Recognition of a Paenibacillus DUF6527 protein by a nanobody

The surface the binder covers is made almost entirely of loops. One is small and largely polar, and another displays a phenylalanine and a histidine between acidic side chains. They belong to a DUF6527 family protein from an unclassified Paenibacillus, and the binder is a 124-residue nanobody. All structures and outcomes here are computed, and none has been tested by experiment.

Target sequence: MILHPIEWSAGEKAWRFFCPGCKQFHPIVEGQWQFNGDMERPTFSPSLLVGAGTNEVCHSFIVDGKIQYLSDCFHELAGSTVDMPHSERKGMK

Starting nanobody: QVQLVESGGGLVQAGDSLRLACAASGITDSIFIMGWFRQAPGKEREYIARIWRDKDDTYYADSVKGRYTISRDNAKNTAYLQMNSLKPEDTANYYCAARARNRGGDGRSSSSYWGQGTQVTVSS

Folding the sequences together gives this model.
């Protein structure tokens, strides 16, 4: 699966996906982001910013099933674009 | 494991320059990225610059672009931040940050490190 459903606080519908740059899952909460509803080629808007102000910052756009990393990412995939991986991993680690 | 030690902070006047250094020690050949963050009193920490160990690739925050230059000396395992045209708004504690690959496994996991910080104070 590319997107894994999770329950967020107050029962909000959310997803997580595996980020190869951070080597961990990132959550996306529906309603806070617009989702095209395509589970195989997801698009979310606006950008996703995880860990702002930390040395694990990850900033990306999720477009047509791809992760477009911005140059301010503090990881090895900064500035690159990759396919969203399929993952069989259990929940967040 | 990696240790980071910053140096070069101090008290200067507006318009002055300073050069910060961040010396890494320990298992330093595993470092793949180094960068600088700063935190002014009462403000959130700001990510200001980073440099890749093995690529000519840099990033600068808009607040410092054109005034700050990040560089590296891989032989000394040291990153530098050249800060020019300093303003009172640049007053902050400046922190070095790094990520390094963990040994073992597939070699793709990494650990994050912070230095202790060096104070830069810019008087008007």
């Amino acid at each position: 699966m590319i997107l894994h459903p999770i329950e967020w606080s107050a029962g909000e519908k959310a997803w997580r996906f595996f980020c190869p740059g951070c080597k961990q899952f990132h959550p996306i909460v529906e309603g806070q982001w617009q989702f095209n509803g395509d589970m195989e080629r997801p698009t979310f808007s606006p950008s996703l910013l995880v860990g702002a102000g930390t040395n694990e910052v990850c900033h990306s756009f999720i477009v047509d099933g791809k992760i477009q990393y911005l140059s301010d990412c503090f990881h090895e995939l900064a500035g690159s674009t990759v396919d969203m991986p399929h993952s069989e991993r259990k929940g967040m680690k | 494991q990696v240790q980071l030690v910053e140096s070069g902070g101090g008290l200067v006047q507006a318009g002055d320059s300073l050069r910060l250094a961040c010396a890494a020690s320990g298992i330093t050949d595993s470092i793949f990225i180094m960068g600088w963050f700063r935190q002014a009193p009462g403000k959130e920490r700001e990510y200001i610059a980073r440099i890749w160990r093995d690529k000519d690739d840099t990033y600068y925050a808009d607040s410092v672009k054109g005034r700050y230059t990040i560089s590296r000396d891989n032989a000394k395992n040291t990153a530098y931040l050249q800060m020019n045209s300093l303003k009172p708004e640049d007053t902050a504690n400046y922190y070095c940050a790094a990520r390094a690959r963990n040994r073992g496994g597939d070699g793709r996991s990494s650990s994050s490190y912070w230095g202790q910080g060096t104070q830069v104070t810019v008087s008007s």

Numbering is sequential along each chain, with no antibody scheme applied. Target Phe74 lies amid nanobody Ile33, Phe37, Tyr47, Arg50 and Arg99, while the target loop from Gly53 to Val57 meets the framework and CDR3, the third binding loop. Each step makes several mutations in the parent, the best nanobody so far.

Step 1. Phenylalanine 32 goes to isoleucine, arginine 108 to tyrosine and serine 112 to tyrosine. For this variant, the predicted affinity declines. In the parent, Phe32 of CDR1 rests against target His75 and Glu76, Ser112 of CDR3 hydrogen-bonds to target Glu56, and Arg108 grazes target Lys23. The variant has no reliable placement, so its contacts are unknown, but losing a flat ring and crowding a small polar site are both plausible costs. The parent stays.

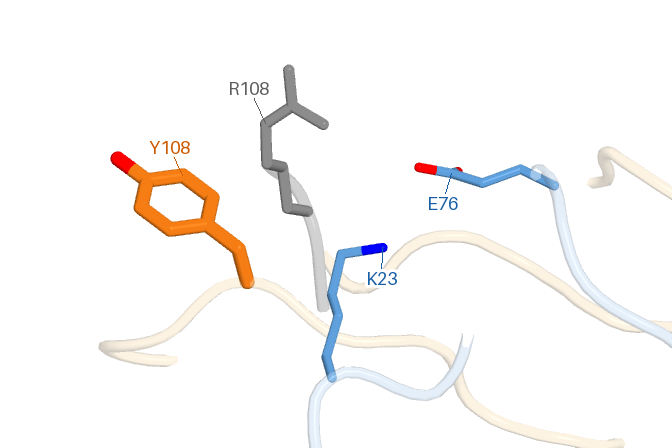
Arginine 108 to tyrosine, overlaid on the parent's pose near target Lys23 and Glu76, with the old side chain gray, the new one orange and target residues blue. The close-ups each come from a single predicted structure, whose polar contacts are dashed; the text follows the consensus of the predictions, so the two can differ.

Step 2. Aspartate 29 goes to serine, isoleucine 33 to leucine and glycine 107 to arginine. The model says these mutations strengthen the interface. Ile33 in CDR1 touches target Phe74, whereas leucine, branching farther from the backbone, also reaches His75. Arg107 only brushes target Lys23, and position 29 makes no lasting contact. Nanobody Arg99 gains a salt bridge to target Glu56 and contact with His75, while Ser112 trades its Glu56 hydrogen bond for one to the Asn55 backbone. Credit cannot be divided, and all three mutations enter the new parent.

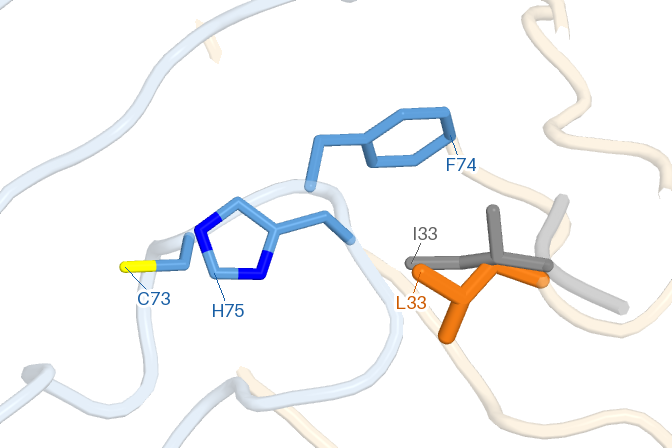
Isoleucine 33 to leucine beside target Cys73, Phe74 and His75.

Step 3. Alanine 97 goes to leucine, arginine 99 to isoleucine and tyrosine 113 to arginine, all in CDR3. This variant is expected to bind much worse. The parent's Arg99 pairs with target Glu56, hydrogen-bonds to the Phe74 backbone and lies against Phe74 and His75. Isoleucine cannot supply those polar bonds, and leucine may overfill the space Ala97 occupies beside target Phe74. No dependable pose emerges, and the mutations are dropped.

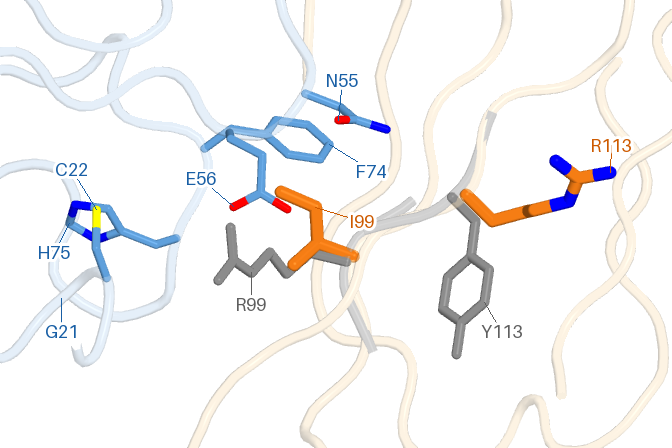
Arginine 99 to isoleucine and tyrosine 113 to arginine, overlaid on the parent's pose near target Asn55, Glu56 and Phe74.

Step 4. Alanine 98 goes to leucine, arginine 107 to lysine and serine 112 to isoleucine. Predicted binding trails far behind that of the parent, which is kept. Ala98 and Arg107 scarcely touch the target, but Ser112 hydrogen-bonds to the backbone of its Asn55. A branched hydrocarbon probably suits that polar loop poorly, though the variant's position is too uncertain to show this.

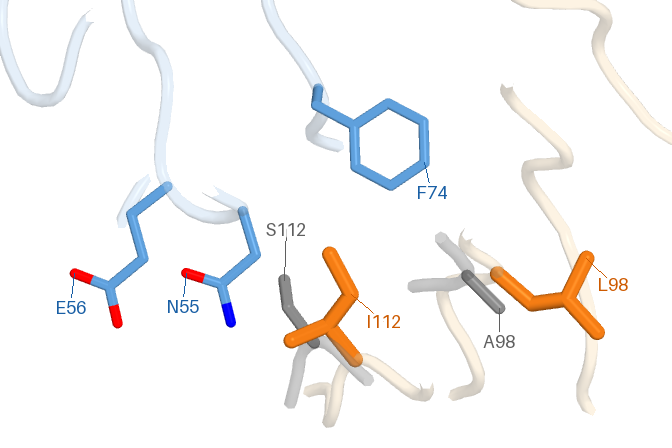
Serine 112 to isoleucine and alanine 98 to leucine near target Asn55, Glu56 and Phe74.

Step 5. Aspartate 54 goes to lysine, arginine 99 to tyrosine and glycine 104 to arginine. The variant is modelled to engage the target far less strongly than the parent. Of these nanobody residues, only Arg99 holds steady contacts, which makes it the chief suspect: tyrosine offers a ring but no positive charge for target Glu56. The variant finds no convincing fit and is discarded.

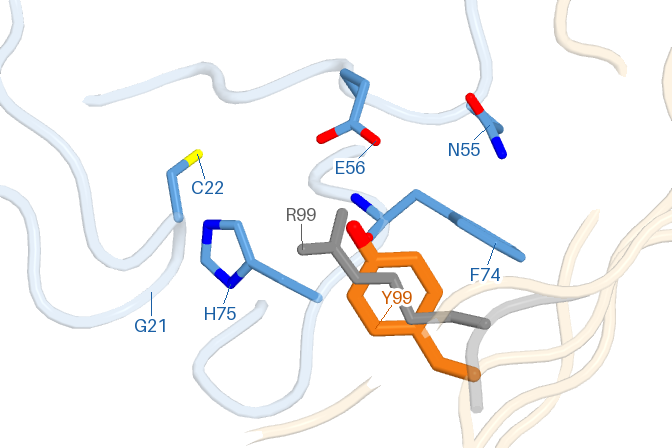
Arginine 99 to tyrosine near target Glu56, Phe74 and His75.

Step 6. Phenylalanine 32 goes to valine, alanine 97 to proline and serine 112 to glutamine. The predicted affinity falls steeply. In the parent these residues meet target His75 and Glu76, Phe74, and Asn55, respectively. Valine covers less surface, proline removes a backbone hydrogen-bond donor, and glutamine is much longer than serine. Any of these could explain the unsettled pose, and none is retained.

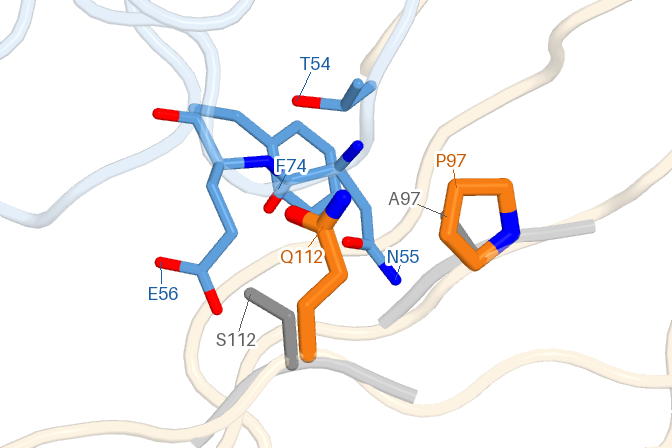
Serine 112 to glutamine and alanine 97 to proline, overlaid on the parent's pose near target Asn55, Glu56 and Phe74.

Step 7. Leucine 33 goes to phenylalanine, tyrosine 59 to phenylalanine and serine 112 to tyrosine. The model says the interface weakens greatly. Leu33 already fits against target Phe74 and His75, and Ser112 against Asn55, so rings may crowd both sites. Tyr59 of CDR2 also loses its hydroxyl beside target Asp72. The variant cannot be placed with confidence, and the parent stands.

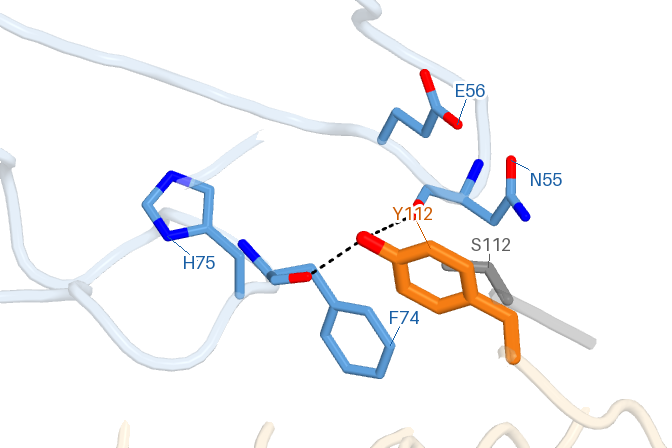
Serine 112 to tyrosine near target Asn55, Glu56, Phe74 and His75.

Step 8. Methionine 34 goes to phenylalanine, tyrosine 59 to asparagine and arginine 99 to threonine. This variant is expected to bind far worse. Threonine is probably too short to span target Glu56 and Phe74 as Arg99 does, and asparagine lacks the ring that Tyr59 lays against target Asp72. Met34 hardly meets the target, so any effect there may be internal. With its pose unresolved, the variant is set aside.

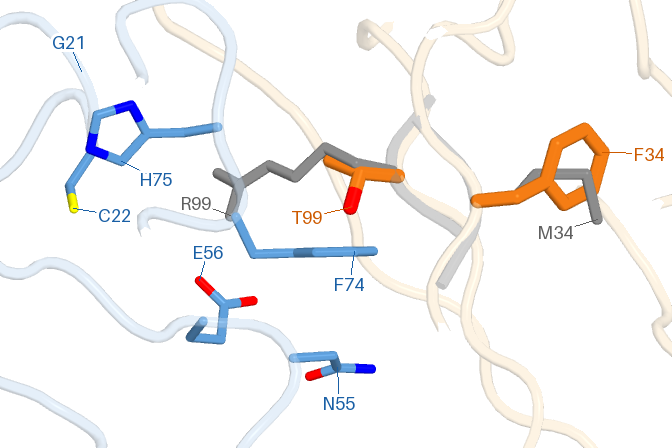
Arginine 99 to threonine and methionine 34 to phenylalanine, overlaid on the parent's pose near target Glu56, Phe74 and His75.

Step 9. Glycine 35 goes to alanine, tyrosine 59 to glutamate and arginine 101 to lysine. Computed binding falls well short of the parent's. Glutamate would put a negative charge beside target Asp72, and a methyl group at position 35 may intrude near target Phe74. Arg101 has no stable contact in this parent. No reliable pose tests these ideas, and the parent remains.

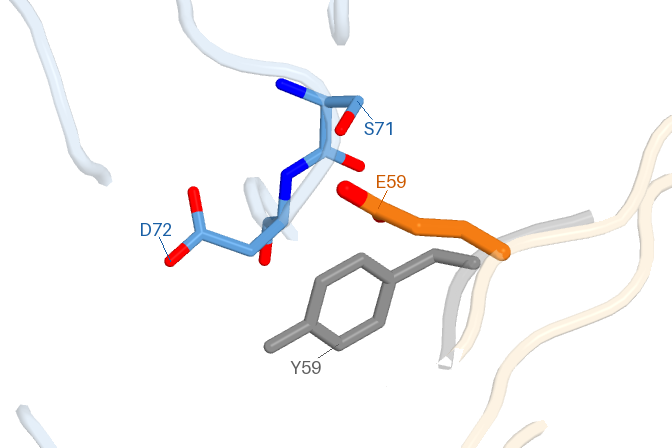
Tyrosine 59 to glutamate, overlaid on the parent's pose beside target Ser71 and Asp72.

Step 10. Tyrosine 59 goes to phenylalanine, arginine 101 to lysine and serine 112 to threonine. The variant is predicted to engage the target much less strongly, and it is dropped. Even these conservative mutations leave the pose uncertain. The hydroxyl of Tyr59 may matter near target Asp72, or threonine's extra methyl may not fit against target Asn55, but the contacts do not settle the cause.

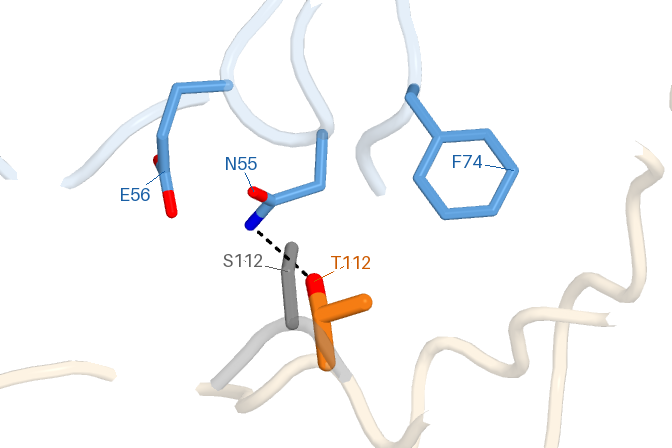
Serine 112 to threonine near target Asn55, Glu56 and Phe74.

Step 11. Arginine 50 goes to methionine, arginine 99 to phenylalanine and arginine 107 to glutamate. The predicted affinity declines sharply. Arg50, in CDR2, and Arg99 both flank target Phe74 while hydrogen-bonding to the target backbone, at Ser71 and Phe74 respectively. Their nonpolar replacements could still pack but cannot donate those bonds, a likely reason that no credible pose appears. The parent is unchanged.

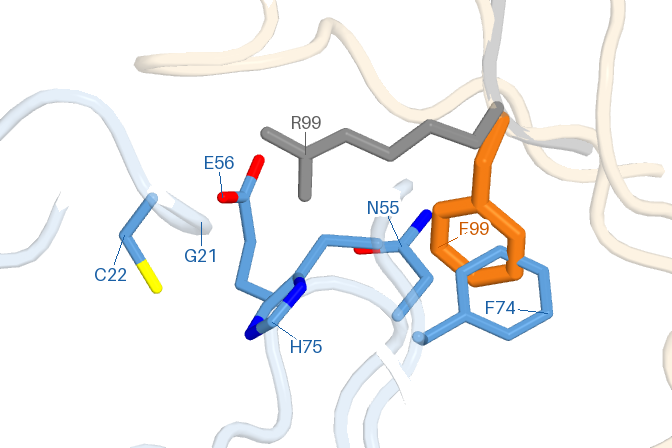
Arginine 99 to phenylalanine, overlaid on the parent's pose near target Glu56, Phe74 and His75.

Step 12. Leucine 33 goes to isoleucine, arginine 103 to serine and arginine 107 to aspartate. The model says this weakens the interface. Leucine's contact with target His75 may be lost, though the starting nanobody docks with Ile33 and this variant has no clear pose. Neither arginine makes much contact, so the cost may lie in a more negative CDR3 approaching an acidic surface. The mutations are not kept.

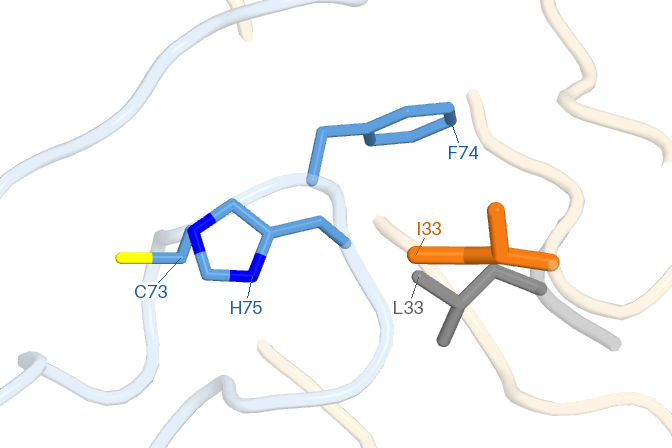
Leucine 33 to isoleucine beside target Cys73, Phe74 and His75.

Step 13. Arginine 50 goes to lysine, arginine 99 to tyrosine and tyrosine 113 to valine. This variant is expected to bind much worse, and the parent stays. Lysine keeps the charge of Arg50 but may miss the target's Ser71 backbone, and the Arg99 salt bridge is again removed. Tyr113 bonds to target Asn55 through its own backbone, so any harm from valine is probably indirect. The variant's placement remains doubtful.

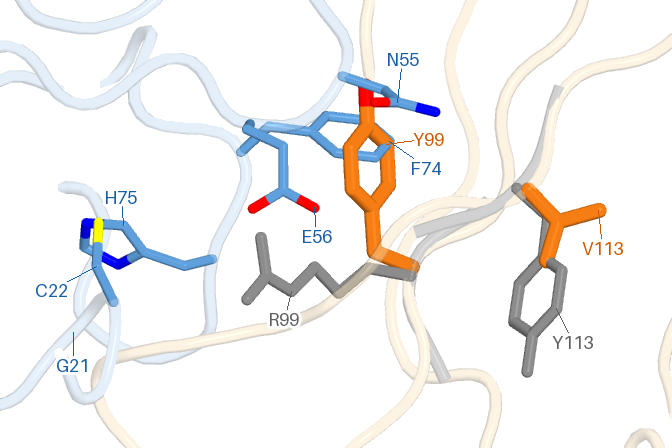
Arginine 99 to tyrosine and tyrosine 113 to valine, overlaid on the parent's pose near target Asn55, Glu56 and Phe74.

Step 14. Leucine 33 goes to phenylalanine, tryptophan 52 to valine and tyrosine 113 to asparagine. Predicted binding lags far behind the parent's. Trp52 of CDR2 lies against target Glu76, which valine may be too small to reach, while Phe33 again risks crowding target Phe74. No trustworthy pose results, and the variant is discarded.

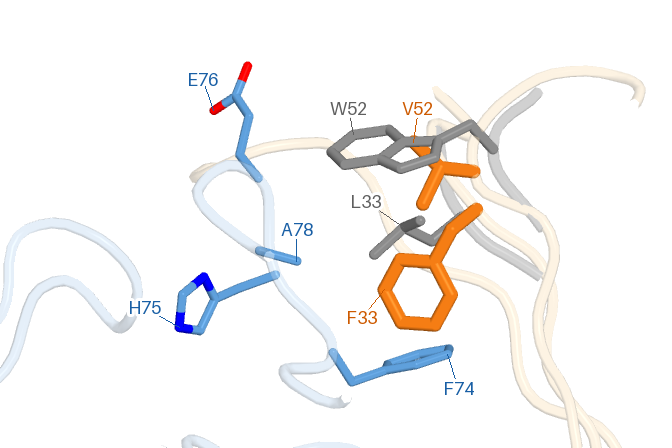
Leucine 33 to phenylalanine and tryptophan 52 to valine, overlaid on the parent's pose near target Phe74, His75 and Glu76.

Step 15. Leucine 33 goes to isoleucine, arginine 50 to glutamine and serine 112 to aspartate. The variant is modelled to engage the target far less strongly. Glutamine is shorter than Arg50 and may not reach target Ser71, while Asp112 would bring a like charge close to target Glu56. The fit is indeterminate, and the parent is retained.

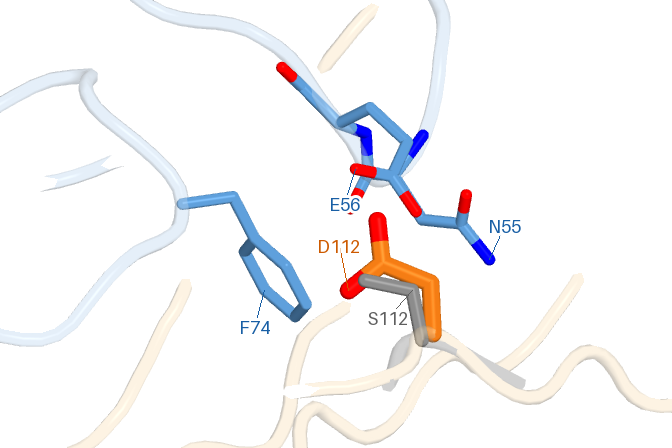
Serine 112 to aspartate, overlaid on the parent's pose near target Asn55, Glu56 and Phe74.

Step 16. Arginine 99 goes to phenylalanine, arginine 107 to phenylalanine and arginine 108 to leucine. The predicted affinity drops greatly. Arg107 and Arg108 contribute little direct contact, so losing the bonds from Arg99 to target Glu56 and Phe74 is the simplest explanation, although CDR3 also sheds much positive charge. The variant has no settled pose and goes no further.

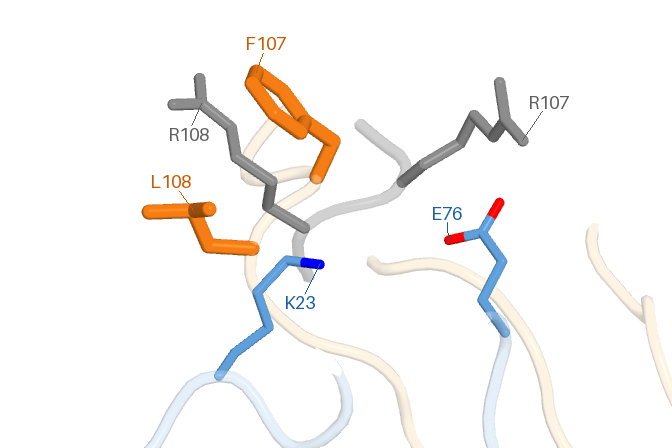
Arginine 108 to leucine and arginine 107 to phenylalanine, overlaid on the parent's pose near target Lys23 and Glu76.

Step 17. Serine 29 goes to aspartate, leucine 33 to isoleucine and tryptophan 52 to phenylalanine. The model says these mutations greatly strengthen the interface. Phe52 meets target His75 as well as Glu76, where Trp52 meets only Glu76. Ile33 keeps target Phe74 but gives up His75, and Asp29 makes no steady contact. Nanobody Ser112 returns to target Glu56 and Ala97 regains Asn55, while Arg99 loses its salt bridge, which is thus apparently dispensable. Since the other two mutations restore starting residues, the smaller ring at 52 is the likeliest contributor, though it is not tested alone. This variant becomes the parent.

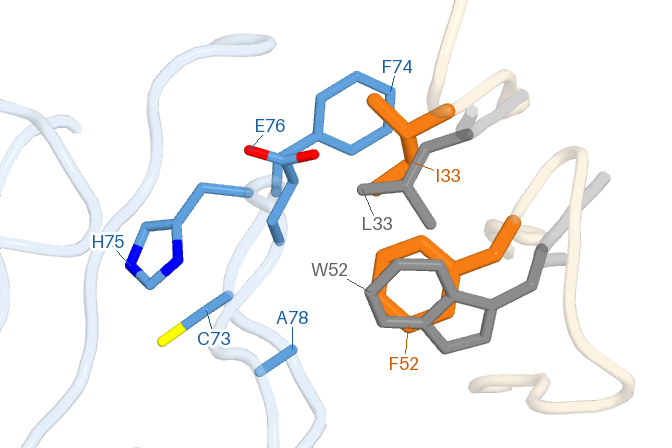
Tryptophan 52 to phenylalanine and leucine 33 to isoleucine near target Phe74, His75, Glu76 and Ala78.

Step 18. Isoleucine 33 goes to leucine, arginine 53 to methionine and serine 110 to arginine. This variant is expected to bind better. Leu33 once more adds target His75 to its contact with Phe74, and Phe52 shifts from His75 to target Ala78 while keeping Glu76. Nanobody Tyr47 loses its hydrogen bond to the target's Asp72 backbone, and Ala97 leaves Asn55. Positions 53 and 110 make no steady contact before or after, leaving their part unexplained. All three mutations are carried forward.

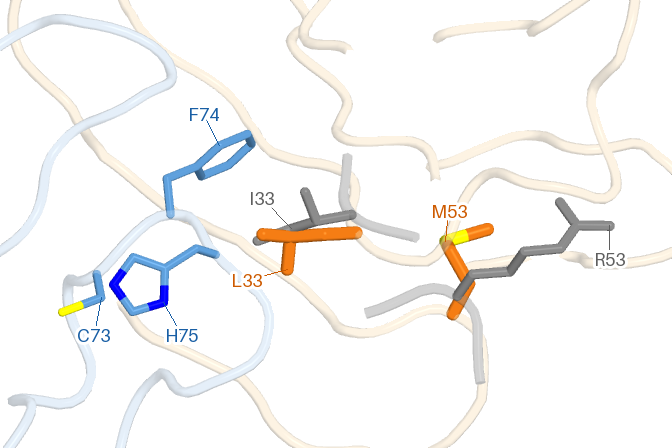
Isoleucine 33 to leucine and arginine 53 to methionine, with target Cys73, Phe74 and His75.

The step 18 variant is the best overall. It differs from the start by Leu33, Phe52, Met53, Arg107 and Arg110, and is predicted to bind far better, although confidence in its interface is only moderate.

Final nanobody: QVQLVESGGGLVQAGDSLRLACAASGITDSIFLMGWFRQAPGKEREYIARIFMDKDDTYYADSVKGRYTISRDNAKNTAYLQMNSLKPEDTANYYCAARARNRGGDRRSRSSYWGQGTQVTVSS

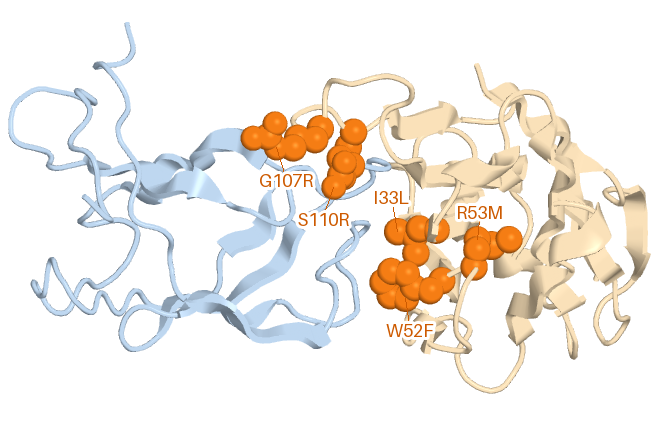
The final complex, with the target pale blue, the nanobody pale orange and side chains that differ from the start as orange spheres.

The predictions favor a binder that encloses target Phe74, using aromatic Phe37 and Tyr47, small Ala97, and leucine or isoleucine at 33. They favor arginines at 50 and 99, which pack on that ring while hydrogen-bonding to the target backbone. Binder Phe32 and Phe52 cover the target's His75, Glu76 and Ala78 between them, and Tyr59 covers Ser71 and Asp72. The target's Gly53 to Glu56 loop suits packing by binder Phe37 and Trp114, with hydrogen bonds from Arg45, a small Ser112 and the Tyr113 backbone.

Because mutations always come in groups, the cautions are inferences. The predictions disfavor replacing Arg50, Arg99, Tyr59 or Tyr113, enlarging positions 97 or 112, putting a ring at 33, losing the ring at 32 or 52, and placing acidic side chains near target Glu56 or Asp72.